# Side-chain changes in a nanobody against a Bdellovibrio iron-sulfur protein

The nanobody covered a surface of short helical stretches and flanking loops on a 2Fe-2S iron-sulfur cluster binding domain-containing protein from Bdellovibrio. All structures and binding outcomes here were computed, and no affinity measurement supports them.

Target sequence: MKVCYILNGQKTEVQAEEGHTLLDTALIAKIPAPYSCMEGSCGSCEAVIEEGRTSEDQENTQIVRTCQALPKSEFVVVNYDKGLQKKICI

Starting nanobody: QVQLQESGGGLVQAGGSLRLSCAASGYTGSILQHGWYRQAPGKEREFVAAIYTNGYAAYADSVKGRFTISRDNAKNTVYLQMNSLKPEDTAVYYCAARPSGRPSFQYWGQGTQVTVSS

This is the structural model for those sequences.
């Protein structure tokens, strides 16, 4: 599975390993993806999924918490530039 | 099974330093990430730092530039170097480990108390 990350206007394609979340795959590849709580309890790791499917997809939004989401299609596009502004974990 | 034992906690004056250690044993599968969490009285547990198997380190904003997570593969030990400590860093610090394929930390130590006096 491949993941294309969009962050600060830069596009980076990374090969995802099985069992790695979208955030794991980004950080292991040294893409400075946003995070805060690392537990899925805040919105800091949120991104828009522009293409493909994840384990955390919802019918009414393309936004997922990348610290909790696994890729579920051969190609996934993760756009951190369209995610929510960084929030304090609550 | 997997056992995590923290050490290095104690009482320190504000501005001081401590180094926490987490000795790990009993891993039977791949561990993707080791981390440190902390919990102060009356507060929820919060993320402090984590290190991936490739050495990439992630930090909470409140500790960036002051804390450094590292790993000594030869000793199978994870460290948290805490510099420029503040009274708000006072908490029980927990070492944790997350296996591959799990989005959450599965293994936790018992915790070590860090107290920073003003």

Residues are numbered sequentially along each chain, without an antibody numbering scheme. On the target, the helical part of the site presented Asp24, Leu27 and Ile28, while loops supplied Glu18 to Thr21, Lys30, Tyr35 to Glu39, Cys67, Gln68 and Leu70. The binder's CDR2 lay over the helical part and Tyr35, CDR1 touched His20 and Asp24, and CDR3 reached Gly19, Asp24 and Gln68. Framework residues met the loop running from Tyr35.

Each candidate was made from the baseline, the best design up to that point, and compared with it. All changes were in the binder.

## 1. Positions 34 and 56

With threonine in place of His34 in CDR1 and valine in place of Tyr56 in CDR2, the candidate was predicted to bind better and became the baseline. Neither residue at 34 touched the target steadily. Tyr56 had rested against the target's Leu27 and Lys30, whereas valine only grazed these and Ile28. The binder's Leu32 also lost contact with target Asp24, and its Asn54 lost a hydrogen bond to the Ile28 backbone. These losses did not explain the gain.

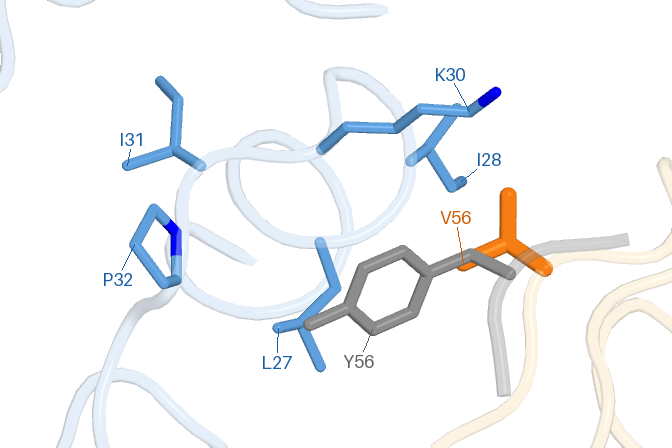
Valine in place of Tyr56 near Leu27, Ile28 and Lys30, with the old side chain gray, the new one orange and target residues blue. Throughout, dashed lines are the polar contacts of just the one model drawn; only those that persist from model to model count as bonds in the text.

## 2. Position 54

Threonine in place of Asn54 in CDR2 improved predicted binding and was carried forward. Both residues only brushed the target's Ile28. Threonine's methyl group may suit that hydrophobic neighbor better than an amide, although the contacts showed no difference.

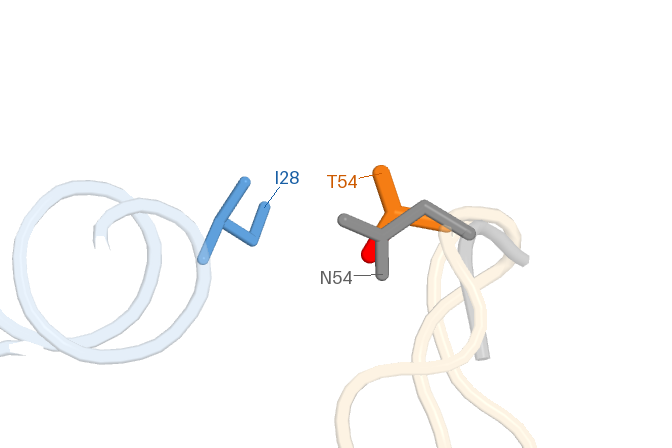
Threonine in place of Asn54, beside target Ile28.

## 3. Positions 56, 58 and 98

A candidate with phenylalanine in place of Val56, tryptophan in place of Ala58 and tyrosine in place of Arg98 was predicted to bind far worse. It could not be placed reliably on the target. In the baseline, Val56 sat against the target's Ile28 and Lys30, Ala58 against Tyr35, and Arg98 of CDR3 formed a salt bridge with Asp24. Crowding in CDR2, the lost charge or both may have been responsible.

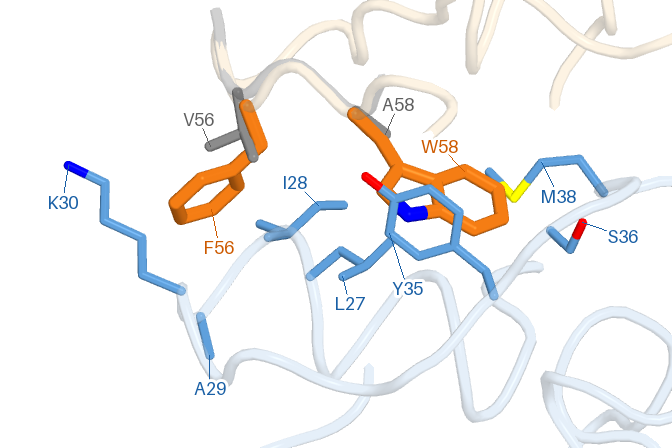
Tryptophan in place of Ala58 and phenylalanine in place of Val56, laid onto the baseline pose near target Leu27, Lys30 and Tyr35.

## 4. Position 58

Valine in place of Ala58 left predicted binding about the same, and the baseline stood. The larger side chain kept the contact with target Tyr35 and reached Leu27, while the binder's Thr54 settled against Ile28. The site evidently had room for valine, but the added nonpolar contact brought no clear benefit.

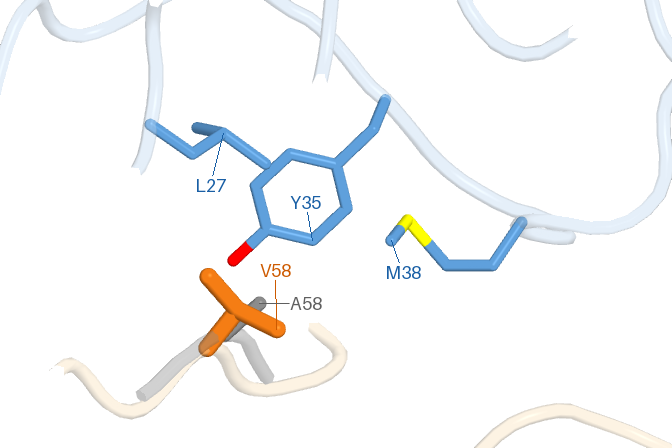
Valine in place of Ala58, with target Leu27, Tyr35 and Met38.

## 5. Positions 56, 101 and 103

Proline in place of Val56, threonine in place of Gly101 and tyrosine in place of Pro103 made predicted binding far worse. Proline kept the target's Ile28 but lost Lys30. In CDR3, Gly101 had made a backbone-to-backbone hydrogen bond with target Gly19, and threonine held no steady contact. Tyr103 added Thr21 and Leu70 to the existing Gln68 contact, which apparently did not offset the losses.

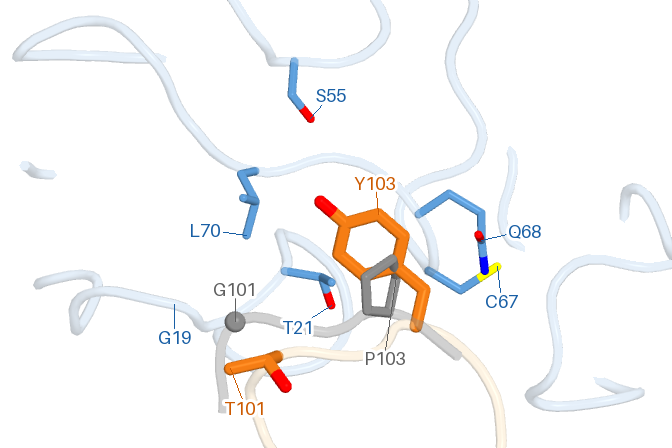
Tyrosine in place of Pro103 and threonine in place of Gly101, near target Gly19, Thr21, Gln68 and Leu70.

## 6. Positions 58 and 101

The candidate carrying glutamate in place of Ala58 and isoleucine in place of Gly101 was predicted to bind worse. Glutamate touched the target's Leu27 and Tyr35 and hydrogen-bonded to the latter, and isoleucine preserved the backbone bond to Gly19. The binder's Pro103 gained target Thr21, but its framework Tyr37 lost a hydrogen bond to the backbone of target Cys37. Partly burying a charge beside Leu27 may have been costly, though this was not tested alone.

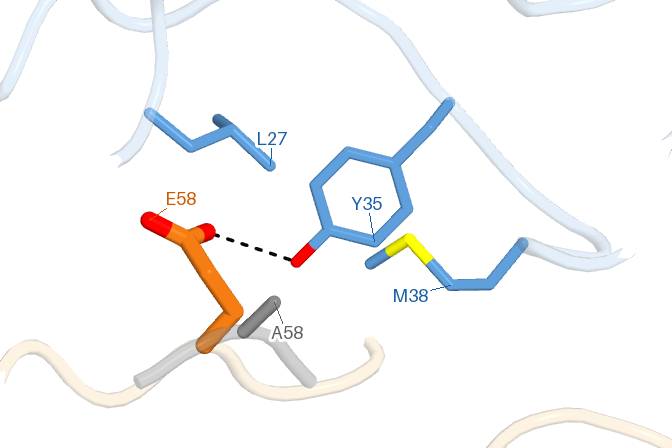
Glutamate in place of Ala58, with target Leu27, Tyr35 and Met38.

## 7. Positions 34 and 100

Histidine in place of Thr34, together with isoleucine in place of Ser100 in CDR3, made little difference to predicted binding and was not kept. Position 34 again had no steady partner. Position 100 exchanged a hydrogen bond to the target's Glu18 backbone for contact with Gly19, possibly an even trade.

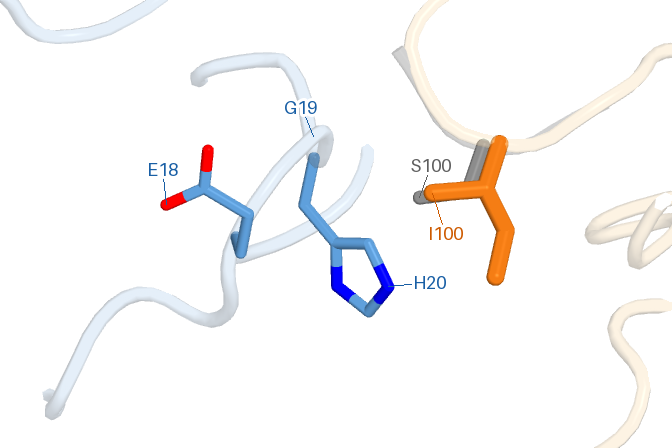
Isoleucine in place of Ser100, beside target Glu18, Gly19 and His20.

## 8. Positions 52 and 103

With leucine in place of both Tyr52 and Pro103, the nanobody was predicted to bind far worse, and its position on the target became uncertain. Tyr52 of CDR2 had hydrogen-bonded to the target's Asp24 and lain across Asp24, Leu27 and Ile28, while Pro103 had touched Gln68. Leucine offers neither the hydroxyl nor the flat ring of tyrosine, but the CDR3 change may also have contributed.

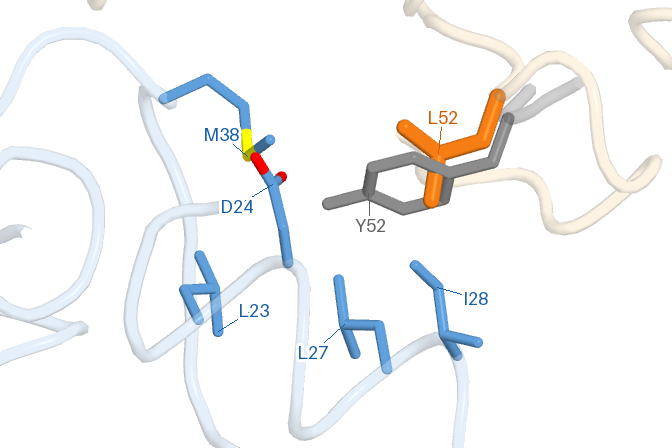
Leucine in place of Tyr52, near target Asp24, Leu27 and Ile28.

## 9. Positions 54, 98 and 101

Phenylalanine in place of Thr54, histidine in place of Arg98 and threonine in place of Gly101 gave far worse predicted binding. No dependable arrangement of the complex emerged. Histidine is shorter than arginine and mostly uncharged, so it was unlikely to sustain the salt bridge to target Asp24. The other changes added bulk beside the target's Ile28 and altered the residue bonded to Gly19, leaving the cause unresolved.

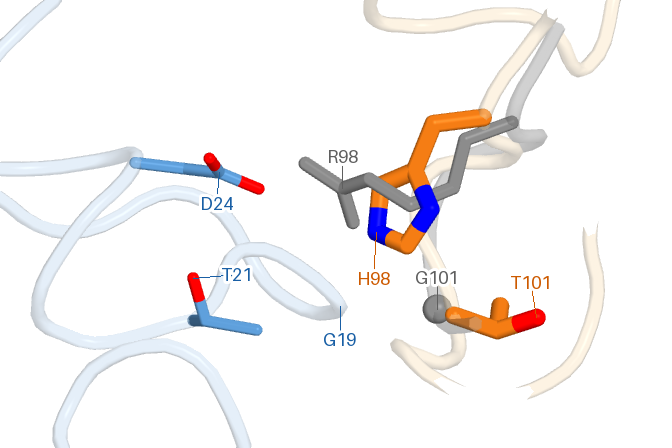
Threonine in place of Gly101 and histidine in place of Arg98, with target Gly19, Thr21 and Asp24.

## 10. Positions 32 and 104

Lysine in place of Leu32 in CDR1 and glycine in place of Ser104 in CDR3 were together predicted to bind far worse. Lysine retained leucine's contact with target His20 and added a hydrogen bond to the Gly19 backbone and a salt bridge to Asp24. Glycine lost serine's faint contact with Gln68. The contacts did not account for the drop; lysine may have competed with the binder's Arg98 for Asp24, or glycine may have loosened CDR3.

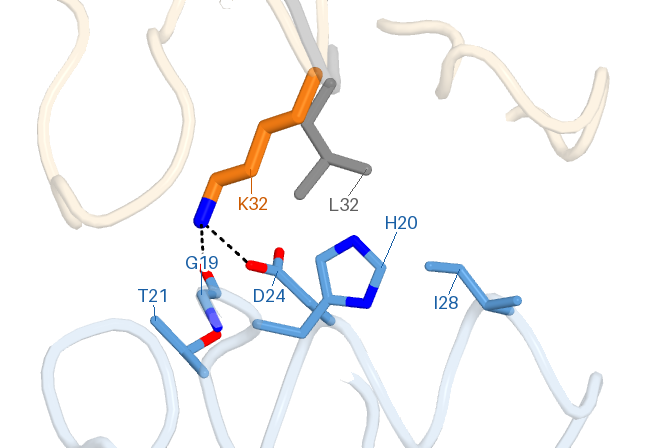
Lysine in place of Leu32, near target Gly19, His20 and Asp24.

## 11. Positions 52 and 56

Predicted binding was worse with phenylalanine in place of Tyr52 and alanine in place of Val56. The ring still covered the target's Asp24, Leu27 and Ile28 but could no longer hydrogen-bond to Asp24. Alanine only skimmed Leu27, Ile28 and Lys30. Either loss could have mattered, and a new hydrogen bond from the binder's Ser100 to the target's Gly19 backbone did not compensate.

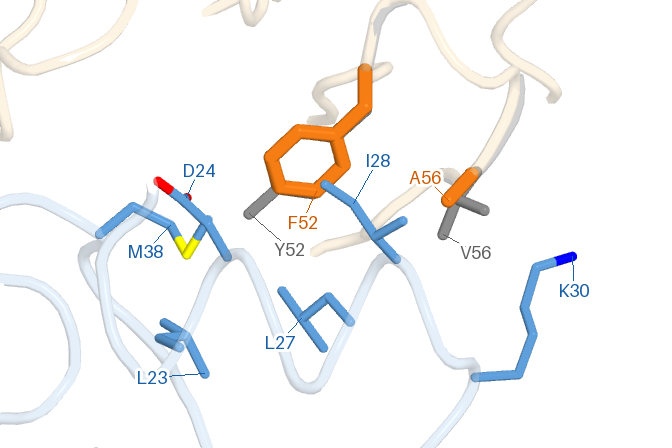
Phenylalanine in place of Tyr52 and alanine in place of Val56, with target Asp24, Leu27, Ile28 and Lys30.

## 12. Positions 56, 98 and 101

A candidate combining phenylalanine in place of Val56, lysine in place of Arg98 and serine in place of Gly101 was predicted to bind far worse. Its placement was too uncertain to assign contacts. Lysine kept the positive charge but lacks the forked group with which arginine can engage a carboxylate such as target Asp24. Bulk beside the target's Ile28 and Lys30, or disturbance at Gly19, were also possible causes.

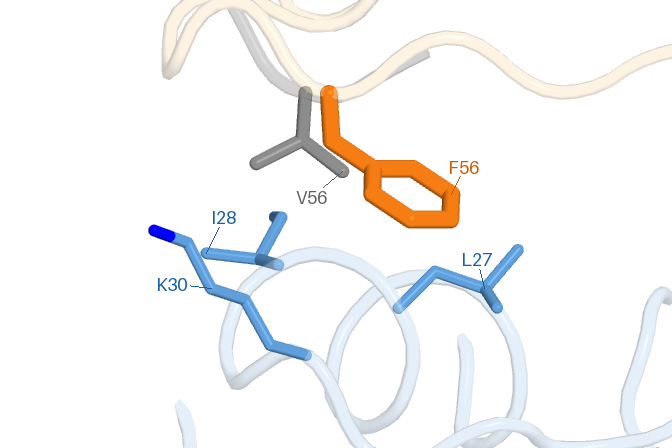
Phenylalanine in place of Val56, near target Leu27, Ile28 and Lys30.

## 13. Positions 100, 101 and 105

Glutamate in place of Ser100, tyrosine in place of Gly101 and serine in place of Phe105, all in CDR3, were predicted to bind better and formed the new baseline. Glutamate gave up the hydrogen bond to the target's Glu18 backbone and lay against Gly19 and His20. Tyrosine kept the backbone bond to Gly19 while covering Glu18 and Gly19. Ser105 lost a marginal contact with Met38.

The binder's Pro103 gained target Thr21, and its Tyr37 lost the bond to target Cys37. Both shifts had also occurred in candidate 6, so broader coverage of the Glu18 to His20 loop was the likelier source of the gain.

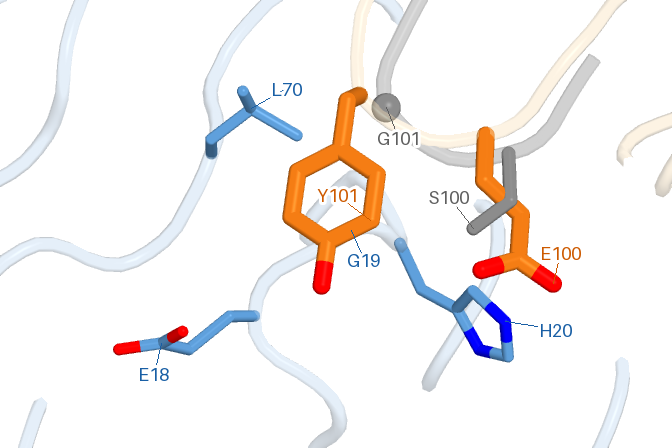
Tyrosine in place of Gly101 and glutamate in place of Ser100, with target Glu18, Gly19 and His20.

## 14. Positions 56, 58 and 103

Tyrosine in place of Val56, with valine in place of both Ala58 and Pro103, led to far worse predicted binding. Tyrosine shifted the contact from target Ile28 to Leu27 and Lys30. Val58 touched Leu27 as well as Tyr35, and Val103 matched proline's contacts with Thr21, Gln68 and Leu70. Because Val58 had been tolerated alone, suspicion fell on the other changes, although the contacts did not explain so large a drop.

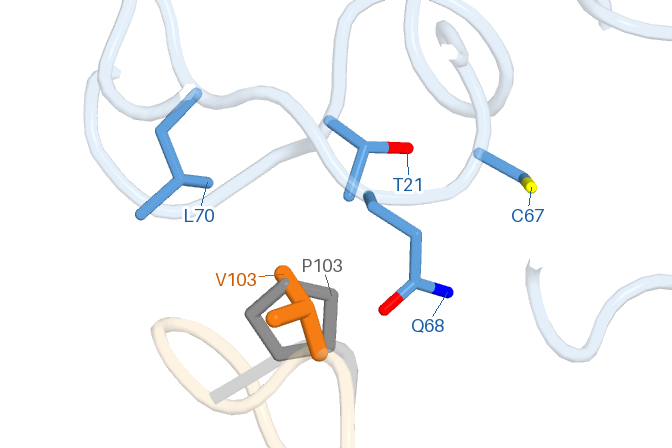
Valine in place of Pro103, near target Thr21, Gln68 and Leu70.

## 15. Positions 32, 52 and 58

With methionine in place of Leu32, aspartate in place of Tyr52 and valine in place of Ala58, the candidate was predicted to bind far worse. It found no convincing position on the target. In this baseline, Leu32 touched the target's His20 and Asp24, and Ala58 touched Tyr35. Aspartate was the most plausible cause, since it removed the ring from Leu27 and Ile28 and set a negative charge near Asp24.

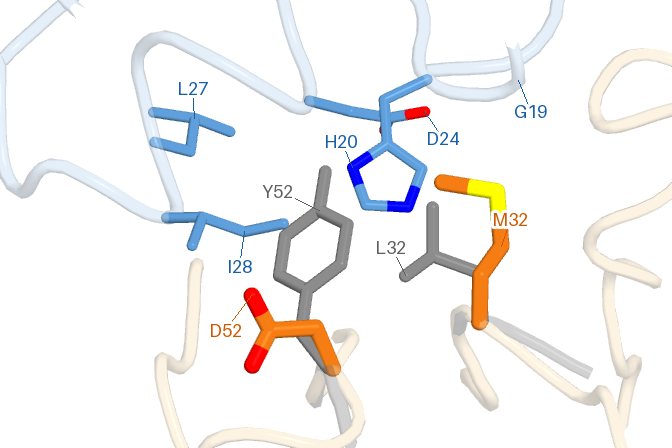
Methionine in place of Leu32 and aspartate in place of Tyr52, laid onto the baseline pose near target His20, Asp24, Leu27 and Ile28.

## 16. Position 103

Threonine in place of Pro103 left predicted binding essentially unchanged and was not adopted. It stayed against the target's Thr21 and Gln68, lost Leu70, and hydrogen-bonded to Gln68 through both backbone and side chain. The binder's Thr54 also closed on target Ile28. The polar gains may have been balanced by the loss of proline's rigidity and nonpolar contact.

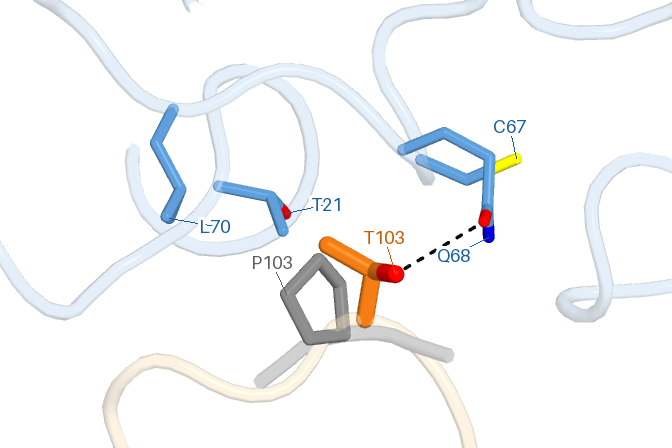
Threonine in place of Pro103, with target Thr21, Gln68 and Leu70.

## 17. Positions 52 and 104

Aspartate in place of Tyr52 and asparagine in place of Ser104 made predicted binding far worse. The complex again could not be modelled with confidence. Ser104 had only brushed the target's Gln68, whereas Tyr52 had engaged Asp24, Leu27 and Ile28. As in candidate 15, the lost ring and repulsion from Asp24 offered the simplest explanation.

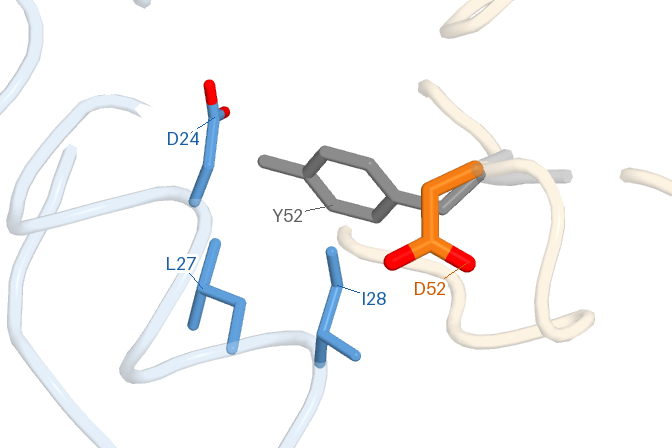
Aspartate in place of Tyr52, laid onto the baseline pose beside target Asp24, Leu27 and Ile28.

## 18. Positions 58 and 103

The candidate with valine in place of Ala58 and threonine in place of Pro103 was predicted to bind better and became the baseline. Valine added target Leu27 to the Tyr35 contact. Threonine lost Leu70 but kept Thr21 and hydrogen-bonded to Gln68, and the binder's Thr54 rested against Ile28. Each change had been about neutral alone, valine on an earlier baseline, so small benefits at separate parts of the site may have added up.

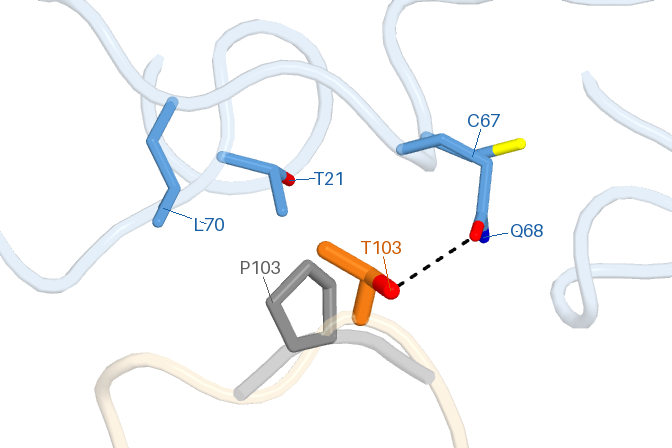
Threonine in place of Pro103, beside target Thr21, Cys67, Gln68 and Leu70.

## The resulting design

Candidate 18 was the best overall, with a confidently modelled interface and far better predicted binding than the start. It carried Thr34, Thr54, Val56, Val58, Glu100, Tyr101, Thr103 and Ser105.

Final nanobody: QVQLQESGGGLVQAGGSLRLSCAASGYTGSILQTGWYRQAPGKEREFVAAIYTTGVAVYADSVKGRFTISRDNAKNTVYLQMNSLKPEDTAVYYCAARPEYRTSSQYWGQGTQVTVSS

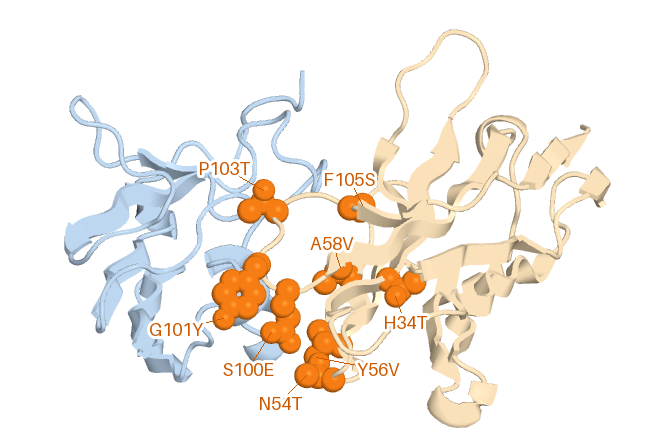
The final complex, with the target pale blue, the binder pale orange and side chains that differ from the start as orange spheres.

## What the predictions favor

At the target's Asp24, the predictions favored the binder's Tyr52 and Arg98, supplying a hydroxyl and a salt bridge, with Leu32 alongside and the tyrosine ring over Leu27 and Ile28. Every candidate replacing one of these residues fared worse, though always with other changes present.

Around the target's Leu27, Ile28, Lys30 and Tyr35, compact uncharged side chains were preferred: threonine at binder position 54 and valine at 56 and 58. The binder's Phe47 and the backbone of Tyr59 also held the Tyr35 loop. In CDR3, the favored arrangement kept the backbone bond from position 101 to target Gly19, with Tyr101 and Glu100 covering that loop and Thr103 hydrogen-bonding to Gln68.

The predictions argued most consistently against aspartate at 52, aromatic residues introduced at 54, 56 or 58, and loss of Arg98. Extra contacts alone were a poor guide, since Lys32, Glu58 and Tyr103 each added some in candidates predicted to bind worse.